Q: The target is a peptidase from Chloroflexota.

Target sequence: MKIPKAFREAMLSHAIENYPNECCGVLSGMDNIATYHYPMENAASSPFRYEFEGKEHIKVIKSIEEHNWDVLCIYHSHTGSEARLSDTDLRLITYPDSYYLIISLKDSDNPDIRAYKVEELTEWTSEAPATYGNPIEEPIDWI

Starting nanobody binder, numbered sequentially along the chain: QVQLQESGGGLVQAGGSLRLSCAASGNIRRIYIMGWYRQAPGKEREFVAAITRFGYTDYADSVKGRFTISRDNAKNTVYLQMNSLKPEDTAVYYCASLGNRYWGQGTQVTVSS

The predicted pose of the binder on its target:
């Protein structure tokens, strides 16, 4: 997937500004190219998880749909761990077709950003939650 | 592979009420924000209301105070209570799963004067 360097810098600034809490947000896209950066409030206010603020979440999705864009990436930061999806992150997936970007501030002088796709192994039903395979790391083309 | 089915549309006199329902089935994990859009003849489709899994709501200014959106997560069903209906509310109402581009086929609401 292709992401403008300006969005990389904006996401890093967003993560640093929220430290020691996790930050979160969305990148919209078209044809696998990021189109807009939506920094969002972490309603959890936590260094261990994120949650989109509900009214803001609706507004962001409305904006994306109005432009005929896709929800390309869901991003959040880790403040003390590596740039990998946690078991908690996997259980809370709500956009299974999006890329998941993790920004690690474990080494704040050398932040690490990695992207993942998540394979769905079973469907979520009223009787059982979905299960997911190991995340697959995907390349980021910074343009 | 999400199916959205609207019901409850029809003909009503101005000042009357209708309740729309939208039942979701299939791969329901993709349904996190549900809502309603409407399209009158010759006009662009416009936002009406949305609700998140946790009950946060948003409304178009034109329907605030008259329409109420609600959600039954156990049934994966969203309701739109439409009160104080006006002829300008005449449209095809579409249920949507916002962000995933799943749409229902629409239900006609006609408000006569």
């Amino acid at each position: 997937m292709k992401i403008p360097k300006a969005f990389r810098e904006a996401m890093l600034s967003h993560a640093i500004e929220n430290y020691p809490n996790e930050c979160c947000g969305v990148l919209s896209g078209m044809d696998n190219i990021a189109t807009y950066h939506y920094p969002m409030e972490n309603a959890a206010s936590s260094p261990f998880r994120y949650e989109f603020e509900g009214k803001e979440h609706i507004k962001v999705i409305k904006s994306i749909e109005e432009h005929n864009w896709d929800v390309l990436c869901i991003y959040h930061s880790h403040t003390g761990s590596e740039a990998r999806l946690s078991d908690t992150d996997l259980r809370l997936i709500t956009y299974p077709d999006s890329y998941y970007l993790i920004i690690s501030l474990k080494d704040s002088d050398n932040p690490d950003i990695r992207a993942y796709k998540v394979e769905e192994l079973t469907e979520w039903t009223s009787e059982a939650p979905a299960t997911y395979g190991n995340p697959i790391e995907e390349p980021i083309d910074w343009i | 592979q999400v199916q959205l089915q609207e019901s409850g549309g029809g003909l009503v006199q101005a000042g009357g009420s209708l309740r729309l329902s939208c039942a979701a089935s299939g791969n329901i994990r993709r349904i996190y924000i549900m809502g309603w859009y409407r399209q009158a003849p010759g006009k662009e489709r416009e936002f009406v209301a949305a609700i998140t899994r946790f009950g946060y709501t948003d409304y178009a200014d034109s329907v605030k105070g008259r329409f109420t959106i609600s959600r039954d997560n156990a049934k994966n069903t969203v309701y739109l209570q439409m009160n104080s209906l006006k002829p300008e509310d005449t449209a095809v109402y579409y249920c949507a799963s916002l962000g995933n581009r799943y749409w229902g086929q629409g239900t006609q609401v006609t408000v006569s004067s």

A: Every structure and outcome here is a computed prediction, not a laboratory measurement.

Q: True or false: a variant with the binder edits D58E and G99S would outperform the starting design in binding the target.

A: False, it is predicted to underperform. In the starting binder, D58 in CDR2 rests against target I58 and forms a salt bridge with target K62, while the backbone of G99 in CDR3 hydrogen-bonds to target E65. The variant has no reliable placement on the target. Glutamate keeps the charge, so losing the flexible glycine is a plausible cause, though the edits are not separated.

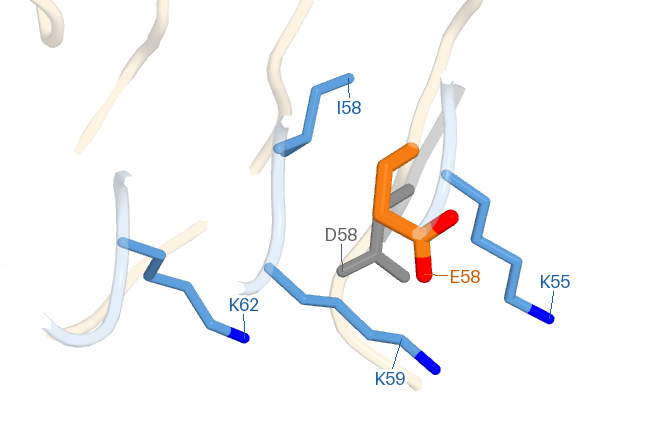
Binder edit D58E near target K55, I58, K59 and K62, with the old side chain gray, the new one orange and the target's residues blue. The close-ups each come from a single predicted structure, whose polar contacts are dashed; the description keeps to bonds found in a majority of the models.

Q: Should I prioritize L98H when choosing which binders to make?

A: No, deprioritize it; predicted binding falls. Binder L98 in CDR3 only grazes target I61, K62 and E65, yet with histidine the whole docking becomes uncertain. Leucine may suit this partly hydrophobic helix surface better than a rigid, polar ring does.

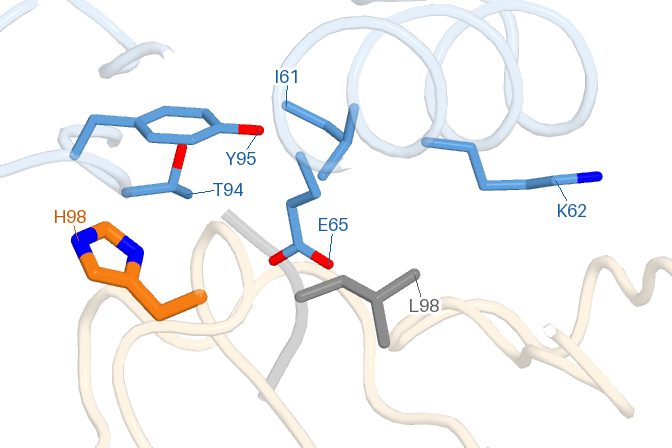
Binder edit L98H, overlaid on the earlier design's pose, near target I61, K62, E65 and Y95.

Q: Do T52L and G99W tighten or loosen the modelled complex?

A: They loosen it greatly. Binder T52 in CDR2 lies against target I58, and binder G99 brings its backbone up to target E65. Both replacements are bulkier and may crowd the target helix, but no dependable arrangement emerges to confirm a clash.

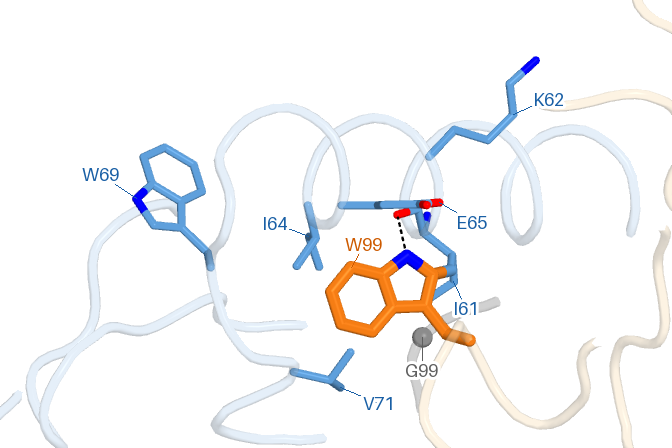
Binder edit G99W near target I61, I64, E65, W69 and V71.

Q: What does D58S do to the strength of the complex?

A: Nothing notable is predicted, so the starting design stays. Serine keeps the contact with target I58 and gives up the salt bridge to target K62. That bridge seems dispensable, as surface charge pairs often are when water competes for both partners.

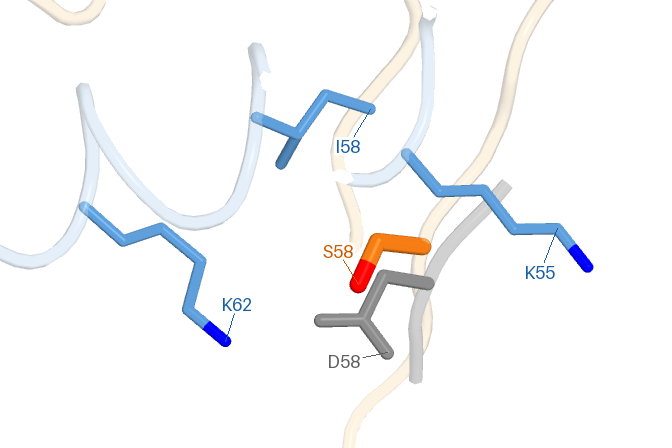
Binder edit D58S beside target K55, I58 and K62.

Q: What is the net effect on binding of Y32S with G99K?

A: A predicted net loss. Binder Y32 in CDR1 nestles against target H57, T94 and Y95, a surface serine is too small to cover. Lysine at binder position 99 might in principle pair with target E65, but the variant finds no convincing fit. Either the missing ring or the missing glycine could be responsible.

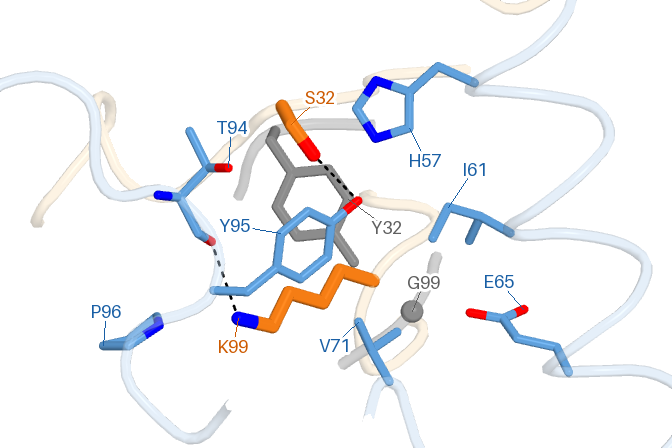
Binder edits G99K and Y32S near target H57, E65, T94 and Y95.

Q: Is binding worse or better with I33T and G99S?

A: Far worse in the prediction, with no trustworthy docking. Binder I33 in CDR1 sits against target H57, I58 and I61, and the smaller, polar threonine probably matches those isoleucines poorly. Each variant that replaces binder G99 has also fared badly, though always with a second edit.

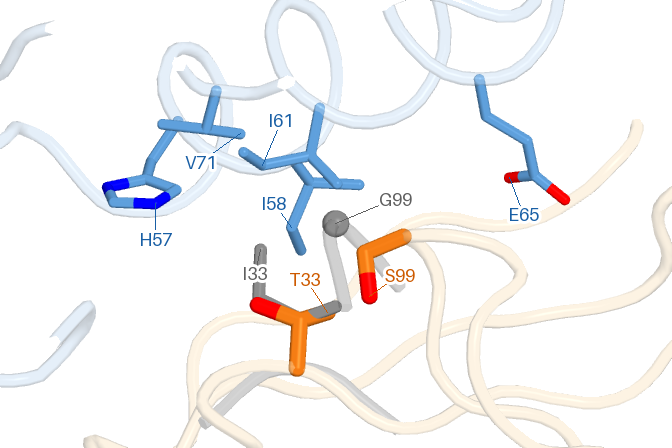
Binder edits I33T and G99S near target H57, I58, I61 and E65.

Q: True or false: the variant with R29S and R53N would outperform the best design so far.

A: True, it is predicted to bind better, and both edits carry forward. Binder R29 in CDR1 contacts target P96, W124 and Y132 and pairs with target E120, while binder R53 in CDR2 leans on target W124. After the edits, S29 just brushes target P129 and N53 has no lasting contact.

The binder shifts: its V2 meets target W124, and its N27 hydrogen-bonds to the backbone of target T125 and E127. Binder R30 loses its bridge to target D97, and binder R101 its bond to the target N68 backbone. The gain may come from this new seating rather than from the new side chains' own contacts.

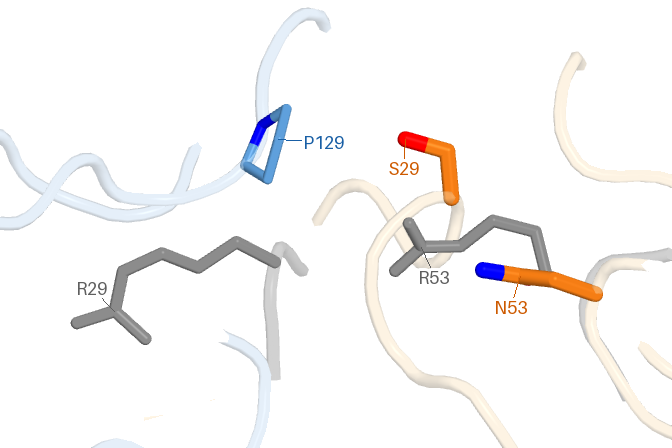
Binder edits R29S and R53N near target P129, with the old binder overlaid on the variant's pose.

Q: Should I prioritize R101F?

A: No, binding is expected to fall. Binder R101 in CDR3 forms a salt bridge with target D70 and a hydrogen bond to the target W69 backbone. Phenylalanine touches both residues but can make neither bond, suggesting that this spot prefers a positive charge. The binder also moves, and its N27 exchanges bonds to target T125 and E127 for one to target E120.

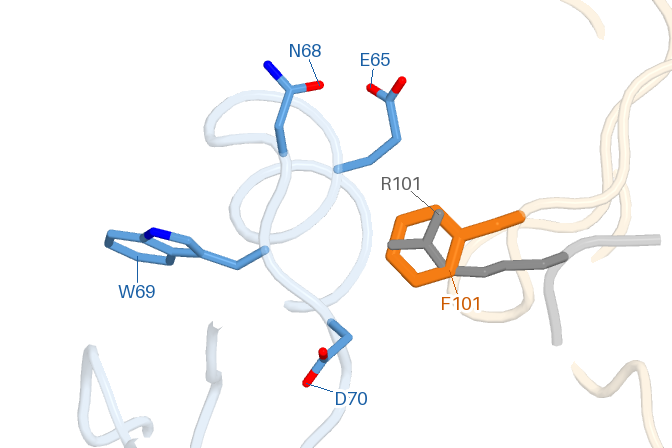
Binder edit R101F beside target E65, N68, W69 and D70.

Q: Do N27Y and D58I tighten or loosen the complex?

A: They loosen the modelled complex. Binder N27 in CDR1 hydrogen-bonds along the target stretch from W124 to E127. Tyrosine lies along the same region but keeps only the bond to E127. Isoleucine at binder position 58 touches target I58 and K59 and loses the bridge to target K62. Since D58S loses that bridge harmlessly, the thinner hydrogen bonding at position 27 is the likelier cause.

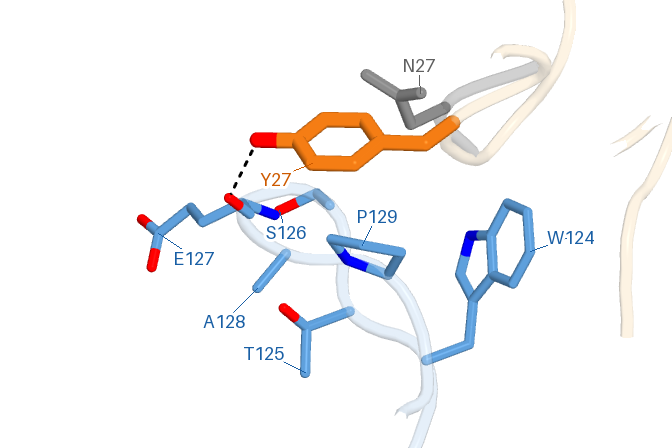
Binder edit N27Y along target W124 through P129.

Q: What do G26S and A50S do to the strength of the complex?

A: They are predicted to weaken it greatly, leaving the binder without a clear position. Binder G26 in CDR1 skims target W124, T125 and S126, and binder A50 in CDR2 contacts target I58. Serine could restrict the loop at the first site or put a hydroxyl against a hydrophobic side chain at the second.

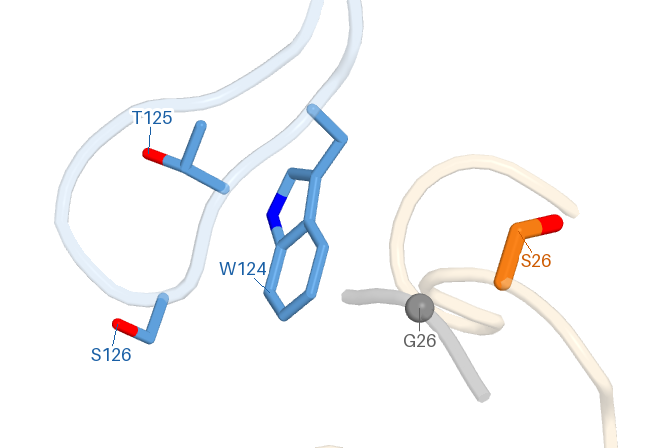
Binder edit G26S near target W124, T125 and S126.

Q: What is the net effect of adding S29H and N100D to the best design so far?

A: A net loss in computed binding. Histidine reaches target W124, A130 and Y132, far more than serine does, but the binder shifts and its N27 loses bonds to target T125 and E127. In CDR3, binder N100 hydrogen-bonds to the target T94 backbone and rests on target Y95, whereas aspartate only grazes Y95. Aspartate lacks asparagine's hydrogen-bond donor, which may contribute to the loss.

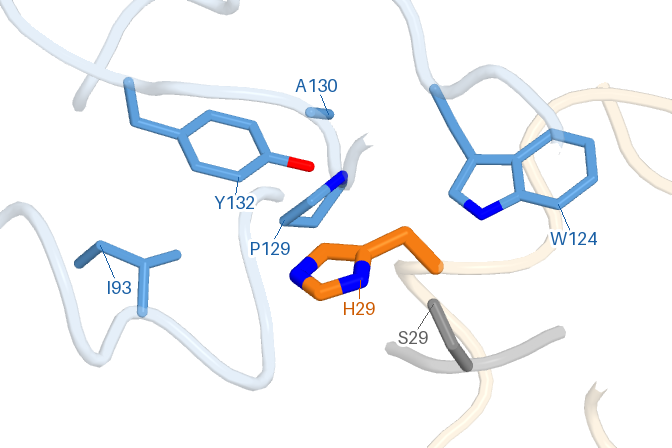
Binder edit S29H near target W124, A130 and Y132, with the old binder overlaid on the variant's pose.

Q: Is binding worse or better with G26S and S29L?

A: Worse, as modelled. Binder S26 presses on target W124, which glycine only skims, while L29 loses serine's faint contact with target P129 and finds no stable partner. The binder shifts and gains other contacts with those two residues, but its N27 again loses the bonds to target T125 and E127. The added packing apparently does not make up for the rearrangement.

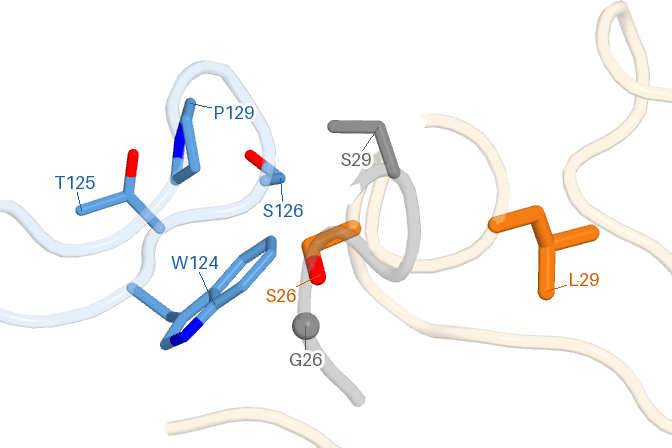
Binder edits G26S and S29L near target W124, T125, S126 and P129.

Q: True or false: the variant with T57S and L98W would outperform the best design so far.

A: False, it is predicted to underperform by a wide margin. Binder T57 in CDR2 lightly touches target I58, and binder L98 lies at the edge of contact with target I61, K62, E65 and Y95. The variant cannot be placed reliably. Together with L98H, this suggests that rings fit poorly at position 98, although T57S may contribute.

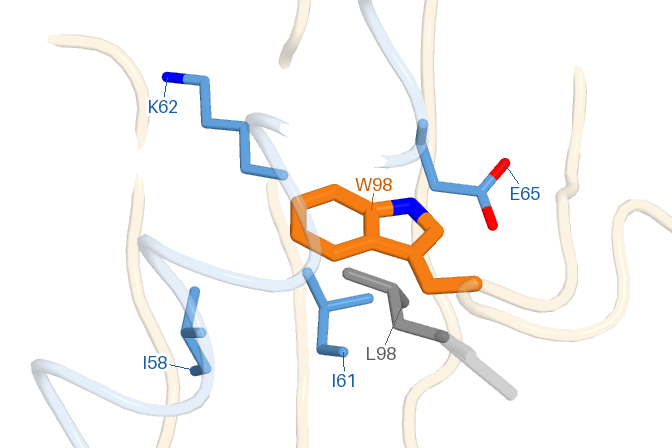
Binder edit L98W near target I58, I61, K62 and E65.

Q: Should I prioritize F54G with R101K?

A: Yes, predicted binding rises, and this becomes the best design so far. Binder F54 in CDR2 hardly reaches target E51, and glycine makes no consistent contact. Binder K101 keeps arginine's salt bridge to target D70 but lacks its bond to the target W69 backbone. These contacts do not explain the gain, and neither edit can be credited alone.

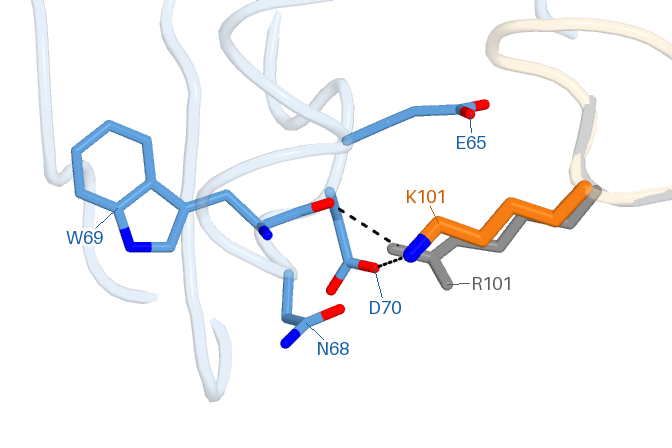
Binder edit R101K beside target E65, N68, W69 and D70.

Q: Does Y56S tighten or loosen the complex?

A: It tightens the modelled complex and is kept. Binder Y56 in CDR2 covers target G54, K55 and I58, while serine touches only target G54. The binder resettles, so its T57 backbone hydrogen-bonds to target K55 and its R30 meets target P96 and pairs with target D97. Some contacts go, including that of binder V2 with target W124. The smaller side chain may let CDR2 sit more comfortably against the helix.

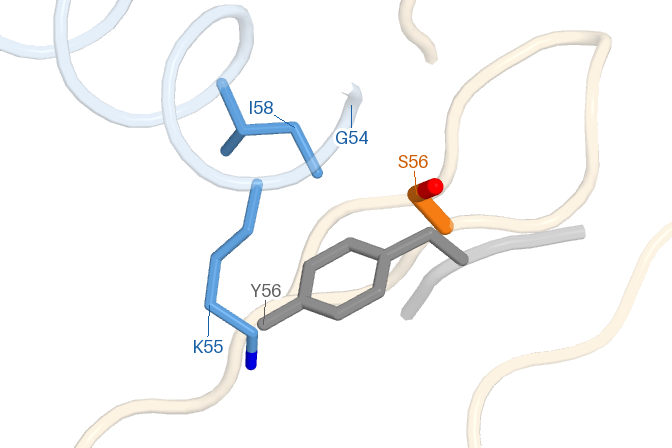
Binder edit Y56S beside target G54, K55 and I58.

Q: What do G26M and D58Q do to the strength of the complex?

A: Nothing notable in the prediction, so neither is kept. Binder M26 lies against target W124 and T125, where glycine only brushes W124, and binder N27 regains backbone bonds there. Binder Q58 touches target I58 and K59 but lacks the bridges that D58 now makes to target K59 and K62. Binder R30 also lets go of target P96 and D97. The gains and losses may cancel.

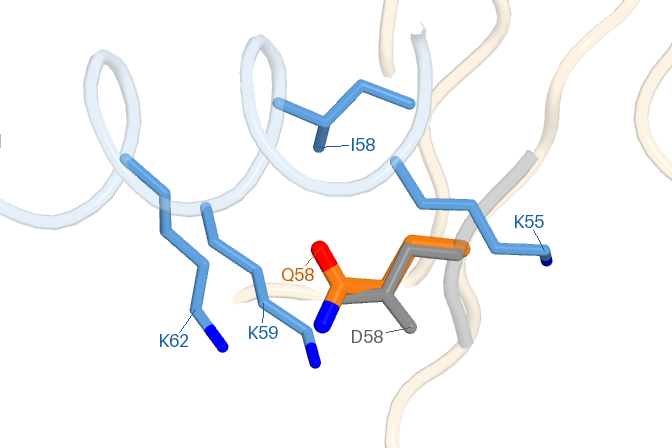
Binder edit D58Q beside target K55, I58, K59 and K62.

Q: What is the net effect on binding of N53R with D58E?

A: A predicted net gain, and both edits are kept. Binder N53 has no regular partner, and restoring arginine recovers the contact with target W124. Binder E58 stays against target I58, but its longer side chain bridges to target K55 and K59 instead of K59 and K62. Binder S29 and R30 both engage target E120, while binder A50 leaves target I58.

Either edit could supply the gain. D58E also appears in the losing variant with G99S, which casts more suspicion on G99S, though the surrounding sequence differs.

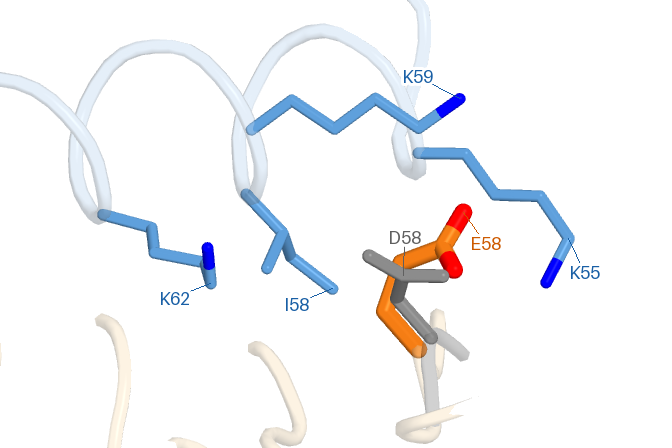
Binder edit D58E beside target K55, I58, K59 and K62.

Q: Which design is best overall?

A: The one carrying R29S, F54G, Y56S, D58E and R101K, with position 53 back to its original arginine. It is predicted to bind far better than the start, and its interface is modelled with confidence.

Final sequence: QVQLQESGGGLVQAGGSLRLSCAASGNISRIYIMGWYRQAPGKEREFVAAITRGGSTEYADSVKGRFTISRDNAKNTVYLQMNSLKPEDTAVYYCASLGNKYWGQGTQVTVSS

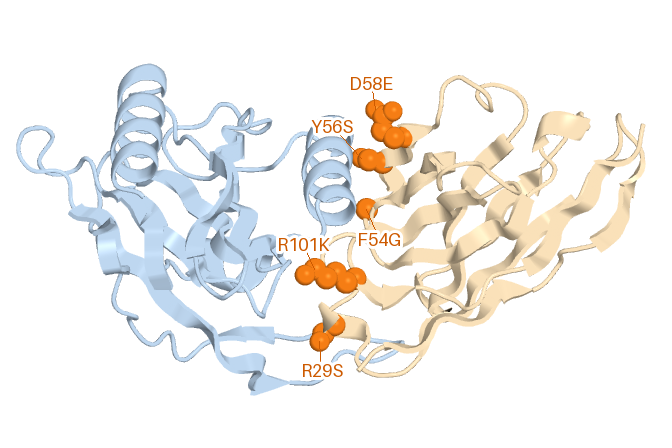
The whole final complex, with the target pale blue, the binder pale orange and the side chains that differ from the start as orange spheres.

Q: What does this target want from a binder?

A: The predictions favor a compact fit against the target helix bearing I58, I61 and E65. On the binder, that means hydrophobic I33 and L98, modestly sized T52, and glycine at 99, whose backbone bonds to target E65. Aromatic binder Y32 covers target H57, T94 and Y95, while framework residues F47, W103 and Y37 meet target K62, E65 and E66, respectively.

Around that core, they favor a positive side chain at binder 101 for target D70, and a small one at binder 56. The best design also has binder R30 pairing with target D97 and E120, small polar S29 bonding to target E120, and R53 on target W124. An acid at binder 58 suits the target's nearby lysines, although serine is tolerated.

The predictions argue against histidine at binder 98 and phenylalanine at 101. Less certainly, because the edits come in pairs, they disfavor replacing binder G99, shrinking Y32, making positions 33 or 50 polar, putting serine at 26, or adding bulk to N27, S29, T52 or L98.